Engineer: What is the target, and where does the binder sit?

Analyst: It is a pyridoxamine 5'-phosphate oxidase family protein from Burkholderiales. The site spans a helix, a strand and the adjoining loop.

Engineer: The target sequence is: MSQPHEPMALPPPALNALQRCCPVLVLSVDADGYARSTYSWAVAVGKDVLRFGVDGGGATDANLTREGRVSIQLIGEGGMNLLLRGPVCRLPSNPLALGEIDMRAWQMRLAGQQDQAWLGVRTSALRYHATESAAETALRELEARIGLELLVPGCLLA

The starting nanobody is: QVQLVESGGGLVQAGGSLRLSCAASGFIFNDAMMWWYRQAPGKEREWVAAIDVETDTIWYADSVKGRFTISRDNAKNTVYLQMNSLKPEDTAVYYCNVFQSERGGLWGSYWGQGTQVTVSA

The predicted pose of the binder on its target:
Amino acid sequence: MSQPHEPMALPPPALNALQRCCPVLVLSVDADGYARSTYSWAVAVGKDVLRFGVDGGGATDANLTREGRVSIQLIGEGGMNLLLRGPVCRLPSNPLALGEIDMRAWQMRLAGQQDQAWLGVRTSALRYHATESAAETALRELEARIGLELLVPGCLLA
Amino acid sequence: QVQLVESGGGLVQAGGSLRLSCAASGFIFNDAMMWWYRQAPGKEREWVAAIDVETDTIWYADSVKGRFTISRDNAKNTVYLQMNSLKPEDTAVYYCNVFQSERGGLWGSYWGQGTQVTVSA
């Protein structure tokens, strides 16, 4: 396990996946102490910085606001299963330009990571698929738009 | 404006060597993470080597480990890929890439035009 004050960078398989809109599980703790997991999407905006979407005004938004930290589970093809964690802030920009979807951008600076893949296994990527094939293209287009909106600079990081 | 210009590609026999160069400008090189990717016809783009210029930390994909060497020359803002023991499956267009560096004011992923590498049996 890496020490918390070492310089941190995401490993190349994770950075490669995060160069595009990448499905993730956003992990937080509710006020009553239970873990919460929410499916969302992330992009990397630096070797140790991720941006991700959170439904505006929802429980995850409240949890991150209260605690100022997040954990993110990244499960990708080829044996990638990473727990990422760090301090988090909501970006000051308005909701992502996604029509009626109220999604807000948050940003995490990587402070810890743990490779949770077992030796000798392969993983399937975490990803939604449309139940009707005719809707699959629209779903891929929404994901691409989320990725682009997360990259729009709202302000420079401190 | 970010510019990445790859050179050094060509035709080579299996077992041979090539050295690729990527001349970079338009960003703070010493803060960048620089990558080599390749794309064979009909296949998805894949990374093969990466260097974090700030920390001098280097990574290789399993398929090229031990055969390819990434390096840099900070004075020339240039990254190299030394490719030895080339195999026909290494045939691809090779791309230089710079990944987002918040300290360099760089957002997004920037690509060069690519250089063709062809390895004949």

Analyst: Numbering runs sequentially along each chain, with no antibody scheme. The target's helix presents Pro12, Pro13, Leu15, Asn16 and Gln19, its strand Ala44, Val45 and Gly46, and its loop Lys47. All structures here are computed models, and all outcomes are predictions drawn from them.

Engineer: The first variant changes binder Trp59 to Val, Gln100 to Leu and Arg103 to Trp. Trp59 rests on target Pro12, Gln100 grazes the strand, and Arg103 lies near the like-charged target Lys47.

Analyst: It ranks worse, with no reliable pose. Losing a broad ring against proline may hurt, but the three changes cannot be separated.

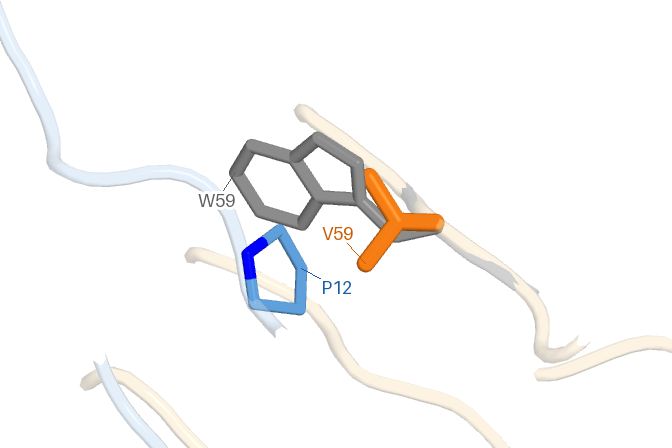
Trp59 to Val near target Pro12, overlaid on the earlier pose, with the old side chain gray, the new one orange and target residues blue. Throughout, dashed lines are the polar contacts of just the one model drawn; the text counts only contacts that most of the models share.

Engineer: What about Gln100 to Tyr alone? The glutamine skims target Val45, Gly46 and Leu151.

Analyst: The ranking holds steady, so the starting design remains the incumbent. Tyrosine only brushes Val45, suggesting a peripheral position.

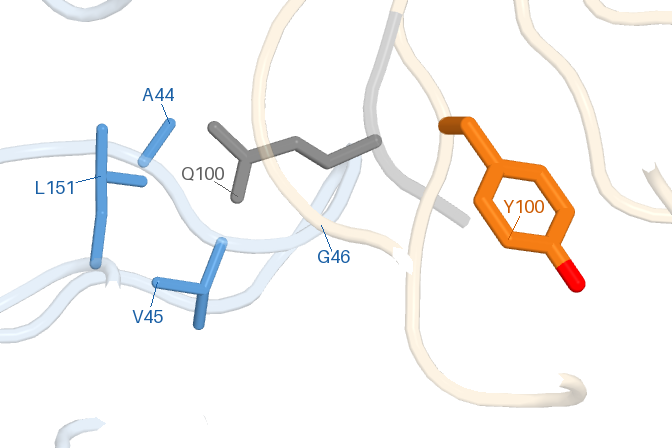
Gln100 to Tyr beside target Ala44, Val45, Gly46 and Leu151.

Engineer: Next come Phe29 to Ser and Glu54 to Pro. Phe29 has no lasting contact, while Glu54 forms a salt bridge with target Lys47.

Analyst: The modelled interface improves, making this the incumbent. Ser29 makes no steady contact and Pro54 hardly reaches Lys47, but the pose shifts. Binder Asp31 now pairs with Lys47, and Trp107 leaves target Pro153 and settles against Gly46 and Lys47. Binder Tyr37 loses its hydrogen bond to target Gln19. The new seating may explain the gain, though neither change can be credited alone.

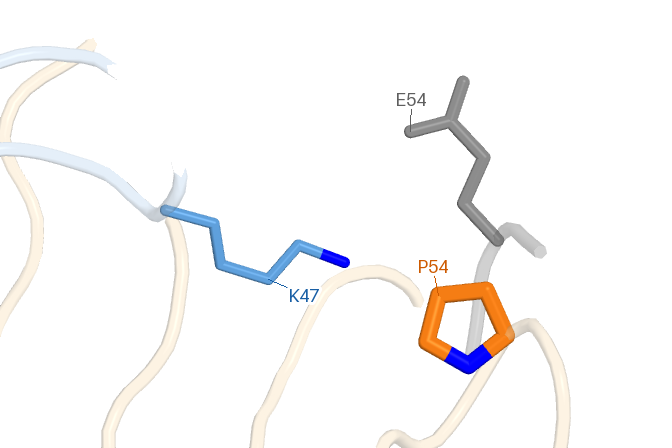
Glu54 to Pro beside target Lys47.

Engineer: And Trp35 to Phe, Phe99 to Leu and Ser109 to Tyr? Trp35 covers target Pro12, Leu15 and Asn16. Phe99 meets Leu15, Gln19 and Ala44, and Ser109 hydrogen-bonds to Gln19.

Analyst: That variant is predicted to bind more weakly. Phe35 keeps only Leu15, Leu99 moves to Gly46 and Lys47, and Tyr109 still bonds to Gln19. Binder Tyr37 trades its bond to Asn16 for one to Gln19. Thinner coverage of the helix is a plausible cause.

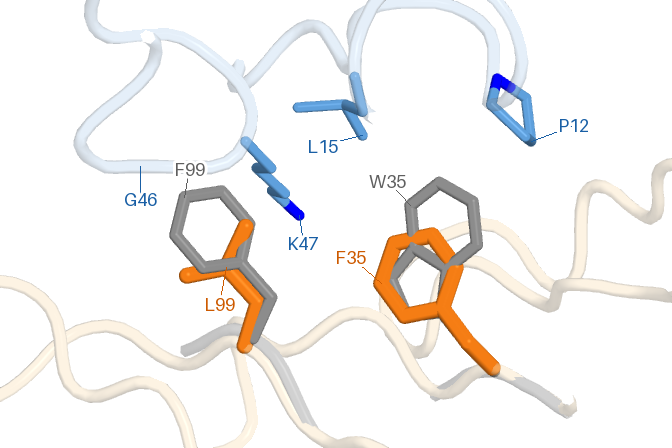
Phe99 to Leu and Trp35 to Phe near target Pro12, Leu15, Gly46 and Lys47, with the old binder overlaid on the new pose.

Engineer: Suppose Phe99 to Leu comes with Met33 to Leu, whose methionine lies against target Leu15 and Lys47?

Analyst: It ranks worse. Leu33 retains only Lys47 and Leu99 only Gln19, and binder Asp31 swaps its salt bridge for a backbone hydrogen bond. Both changed positions let go of Leu15, which may leave that greasy side chain poorly covered.

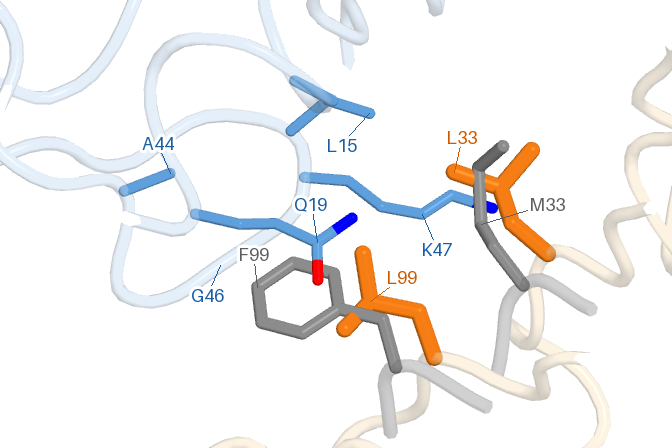
Phe99 to Leu and Met33 to Leu near target Leu15, Gln19, Ala44, Gly46 and Lys47.

Engineer: How about Asp56 to Gly, a binder position with no steady target contact?

Analyst: The prediction is essentially unchanged, and the incumbent stays. Glycine makes no contact either, so the aspartate seems dispensable.

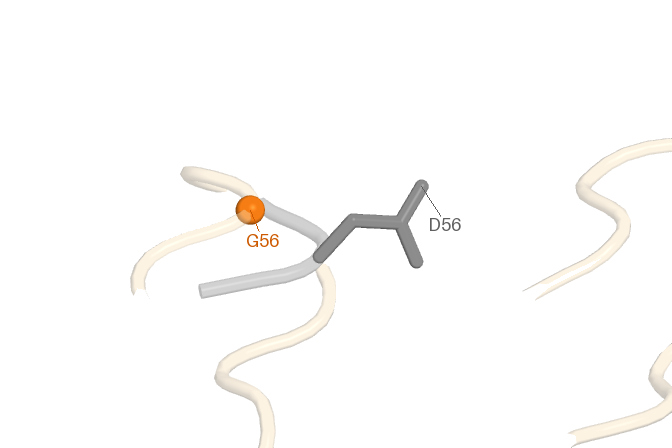
Asp56 to Gly, with no target residue near enough to show.

Engineer: Now Met33 to Leu comes with Thr57 to Asp. Met33 touches target Leu15 and Lys47, while Thr57 stays clear.

Analyst: It ranks about level and is not kept. Leu33 again loses Leu15, Asp57 stays clear, and binder Tyr37 regains its bond to Gln19. Losing that methionine contact may be tolerable while Phe99 still covers Leu15.

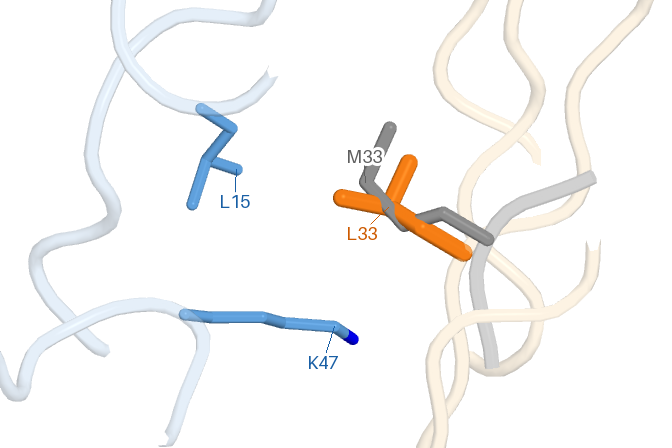
Met33 to Leu beside target Leu15 and Lys47.

Engineer: What of Asp31 to Ser and Phe99 to Trp? These replace the salt bridge to target Lys47 and the ring against Leu15, Gln19 and Ala44.

Analyst: By the model, this variant is less likely to bind. Ser31 makes a backbone hydrogen bond to Lys47, while Trp99 keeps the old contacts and adds Gly46. Lost charge or extra bulk might matter, but the contacts do not settle it.

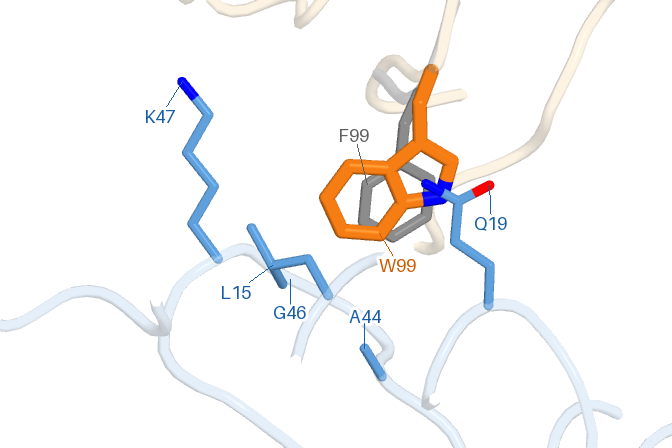
Phe99 to Trp among target Leu15, Gln19, Ala44, Gly46 and Lys47.

Engineer: And Phe99 to Thr by itself, at that same spot between helix and strand?

Analyst: The modelled interface deteriorates. Threonine scarcely reaches target Gln19. Binder Met33 loses Leu15, Ser109 loses its bond to Gln19, and Asp31 exchanges its salt bridge for a backbone bond. A small polar side chain probably fills this space too poorly to support its neighbours.

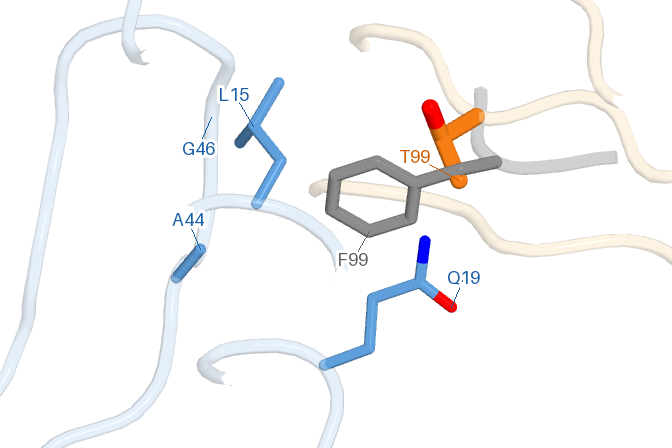
Phe99 to Thr near target Leu15, Gln19, Ala44 and Gly46.

Engineer: Then Pro54 to Tyr and Ser109 to Asn? Pro54 grazes target Lys47, and Ser109 hydrogen-bonds to Gln19.

Analyst: The ranking hardly moves, and the incumbent stands. Tyr54 has no steady contact, Asn109 only brushes Gln19, and binder Asp31 loses its salt bridge. Neither polar link appears essential.

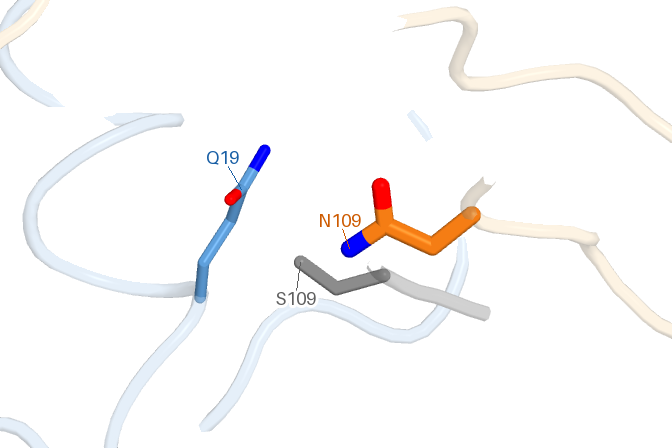
Ser109 to Asn beside target Gln19.

Engineer: What does Trp35 to Tyr do alone? The tryptophan spans target Pro12, Leu15 and Asn16.

Analyst: It ranks far worse, and no dependable pose emerges. The smaller, hydroxyl-bearing ring probably cannot cover the helix as the broad indole does, which fits the shrunken contact seen with phenylalanine.

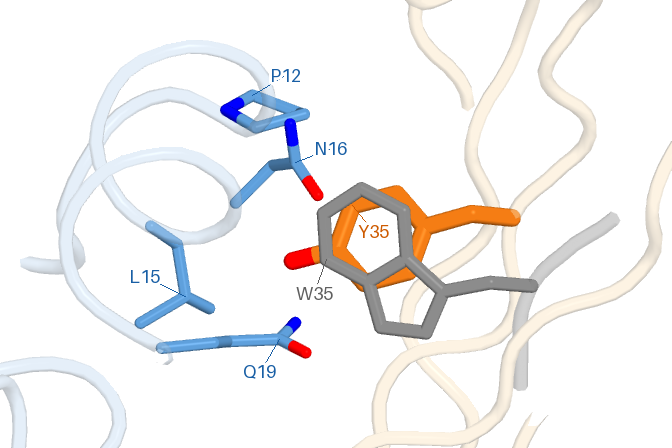
Trp35 to Tyr near target Pro12, Leu15, Asn16 and Gln19.

Engineer: Consider Met33 to Asp, Gly105 to Leu and Trp107 to Thr. Met33 meets target Leu15 and Lys47, and Gly105 skims Val45. Trp107 lies along Val45, Gly46 and Lys47, with a backbone hydrogen bond to Val45.

Analyst: Predicted binding is far weaker, with no trustworthy pose. A charge beside Leu15, bulk in place of glycine or the missing ring could each be responsible.

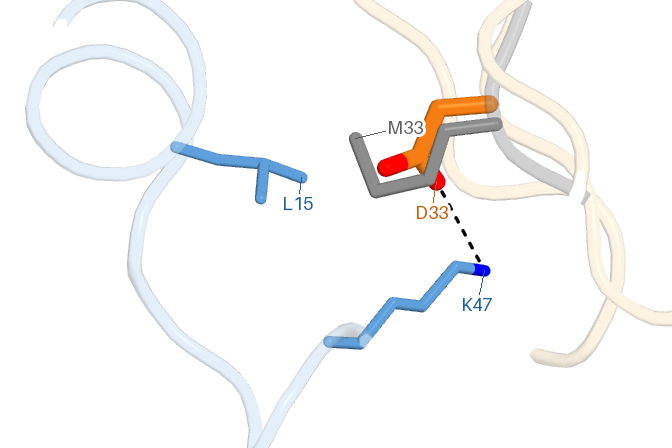
Met33 to Asp near target Leu15 and Lys47.

Engineer: What about Phe99 to Leu with Glu102 to Asp and Gly108 to Val? Phe99 contacts target Leu15, Gln19 and Ala44, and the other two have no steady partner.

Analyst: This variant is predicted to bind more tightly and becomes the incumbent. Leu99 keeps only Gln19, while Asp102 and Val108 remain out of contact. Binder Trp107 extends onto Ala44, Tyr37 bonds to Gln19 again, and Asp31 holds Lys47 by a backbone bond instead of a salt bridge. Leu99 appeared in two variants that ranked worse, so context seems to matter. Perhaps these companions reshape CDR3 to suit it.

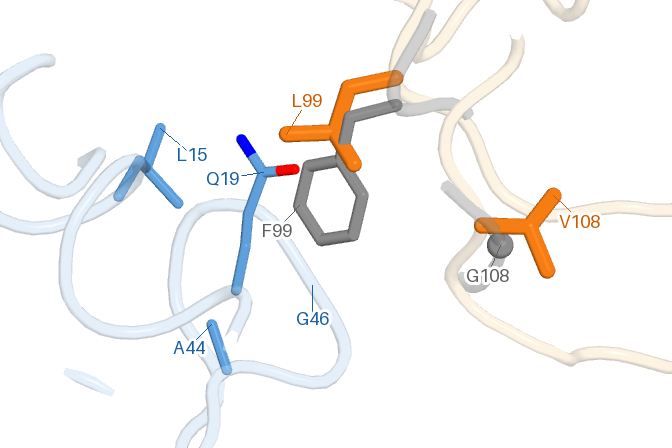
Phe99 to Leu and Gly108 to Val, shown with target Leu15, Gln19, Ala44 and Gly46.

Engineer: And Asp31 to Leu with Trp107 to Ile? Asp31 has that backbone bond to target Lys47, and Trp107 covers Ala44 through Lys47.

Analyst: It ranks far worse and yields no credible pose. Both variants that replace Trp107 fare this way, suggesting that a flat ring suits the strand better than a branched side chain, though neither isolates it.

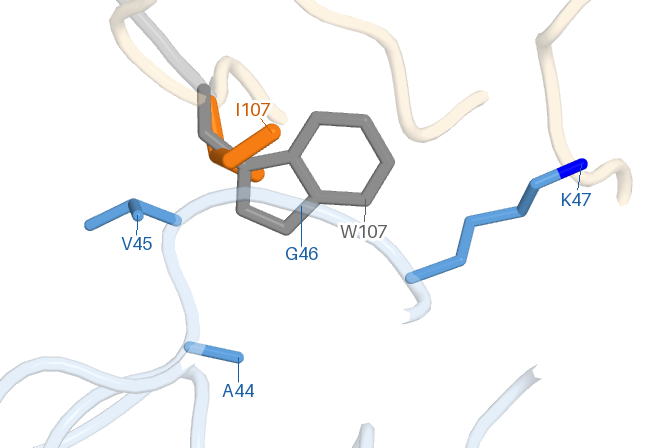
Trp107 to Ile near target Ala44, Val45, Gly46 and Lys47.

Engineer: How does Gly104 to Ser fare? That binder glycine has no lasting target contact.

Analyst: It is more likely to bind, by the model, and becomes the incumbent. Serine makes no steady contact either, so contacts do not explain the gain. It might restrain the loop.

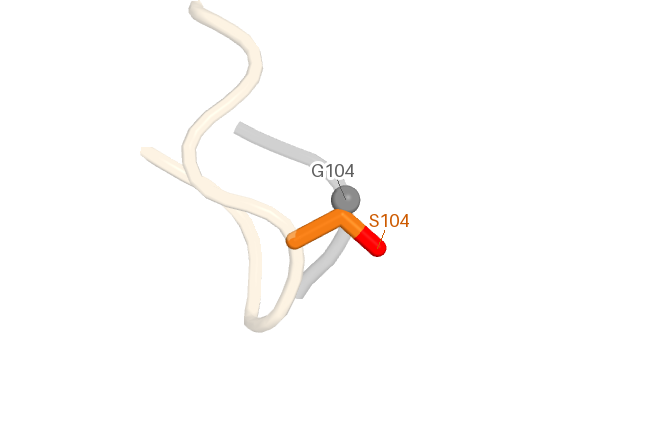
Gly104 to Ser, with no target residue close enough to draw.

Engineer: Which design is best overall?

Analyst: That one, carrying Ser29, Pro54, Leu99, Asp102, Ser104 and Val108. It ranks far better than the start, with moderate confidence in its predicted interface.

Its sequence is: QVQLVESGGGLVQAGGSLRLSCAASGFISNDAMMWWYRQAPGKEREWVAAIDVPTDTIWYADSVKGRFTISRDNAKNTVYLQMNSLKPEDTAVYYCNVLQSDRSGLWVSYWGQGTQVTVSA

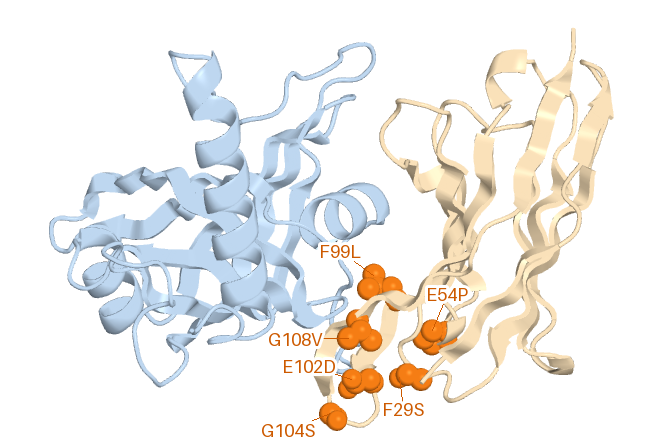
The final complex, with the target pale blue, the binder pale orange and the changed side chains as orange spheres.

Engineer: So what does this target want from a binder?

Analyst: The predictions favor broad aromatic cover. Binder Trp35 lies over target Pro12, Leu15 and Asn16, flanked on the helix by Met33, Trp47 and Trp59, while Trp107 covers Ala44 through Lys47. Binder Tyr37 and Ser109 supply hydrogen bonds to the helix's amide side chains, and Asp52 offers a negative charge to target Lys47, although the Asp31 salt bridge is dispensable. Binder position 99 suits a medium-sized hydrophobic residue, Phe or Leu depending on its surroundings, and CDR3 positions away from the target can still matter. The predictions argue against tyrosine at 35 and threonine at 99 and, less directly, against removing Trp107 or placing a charge beside target Leu15.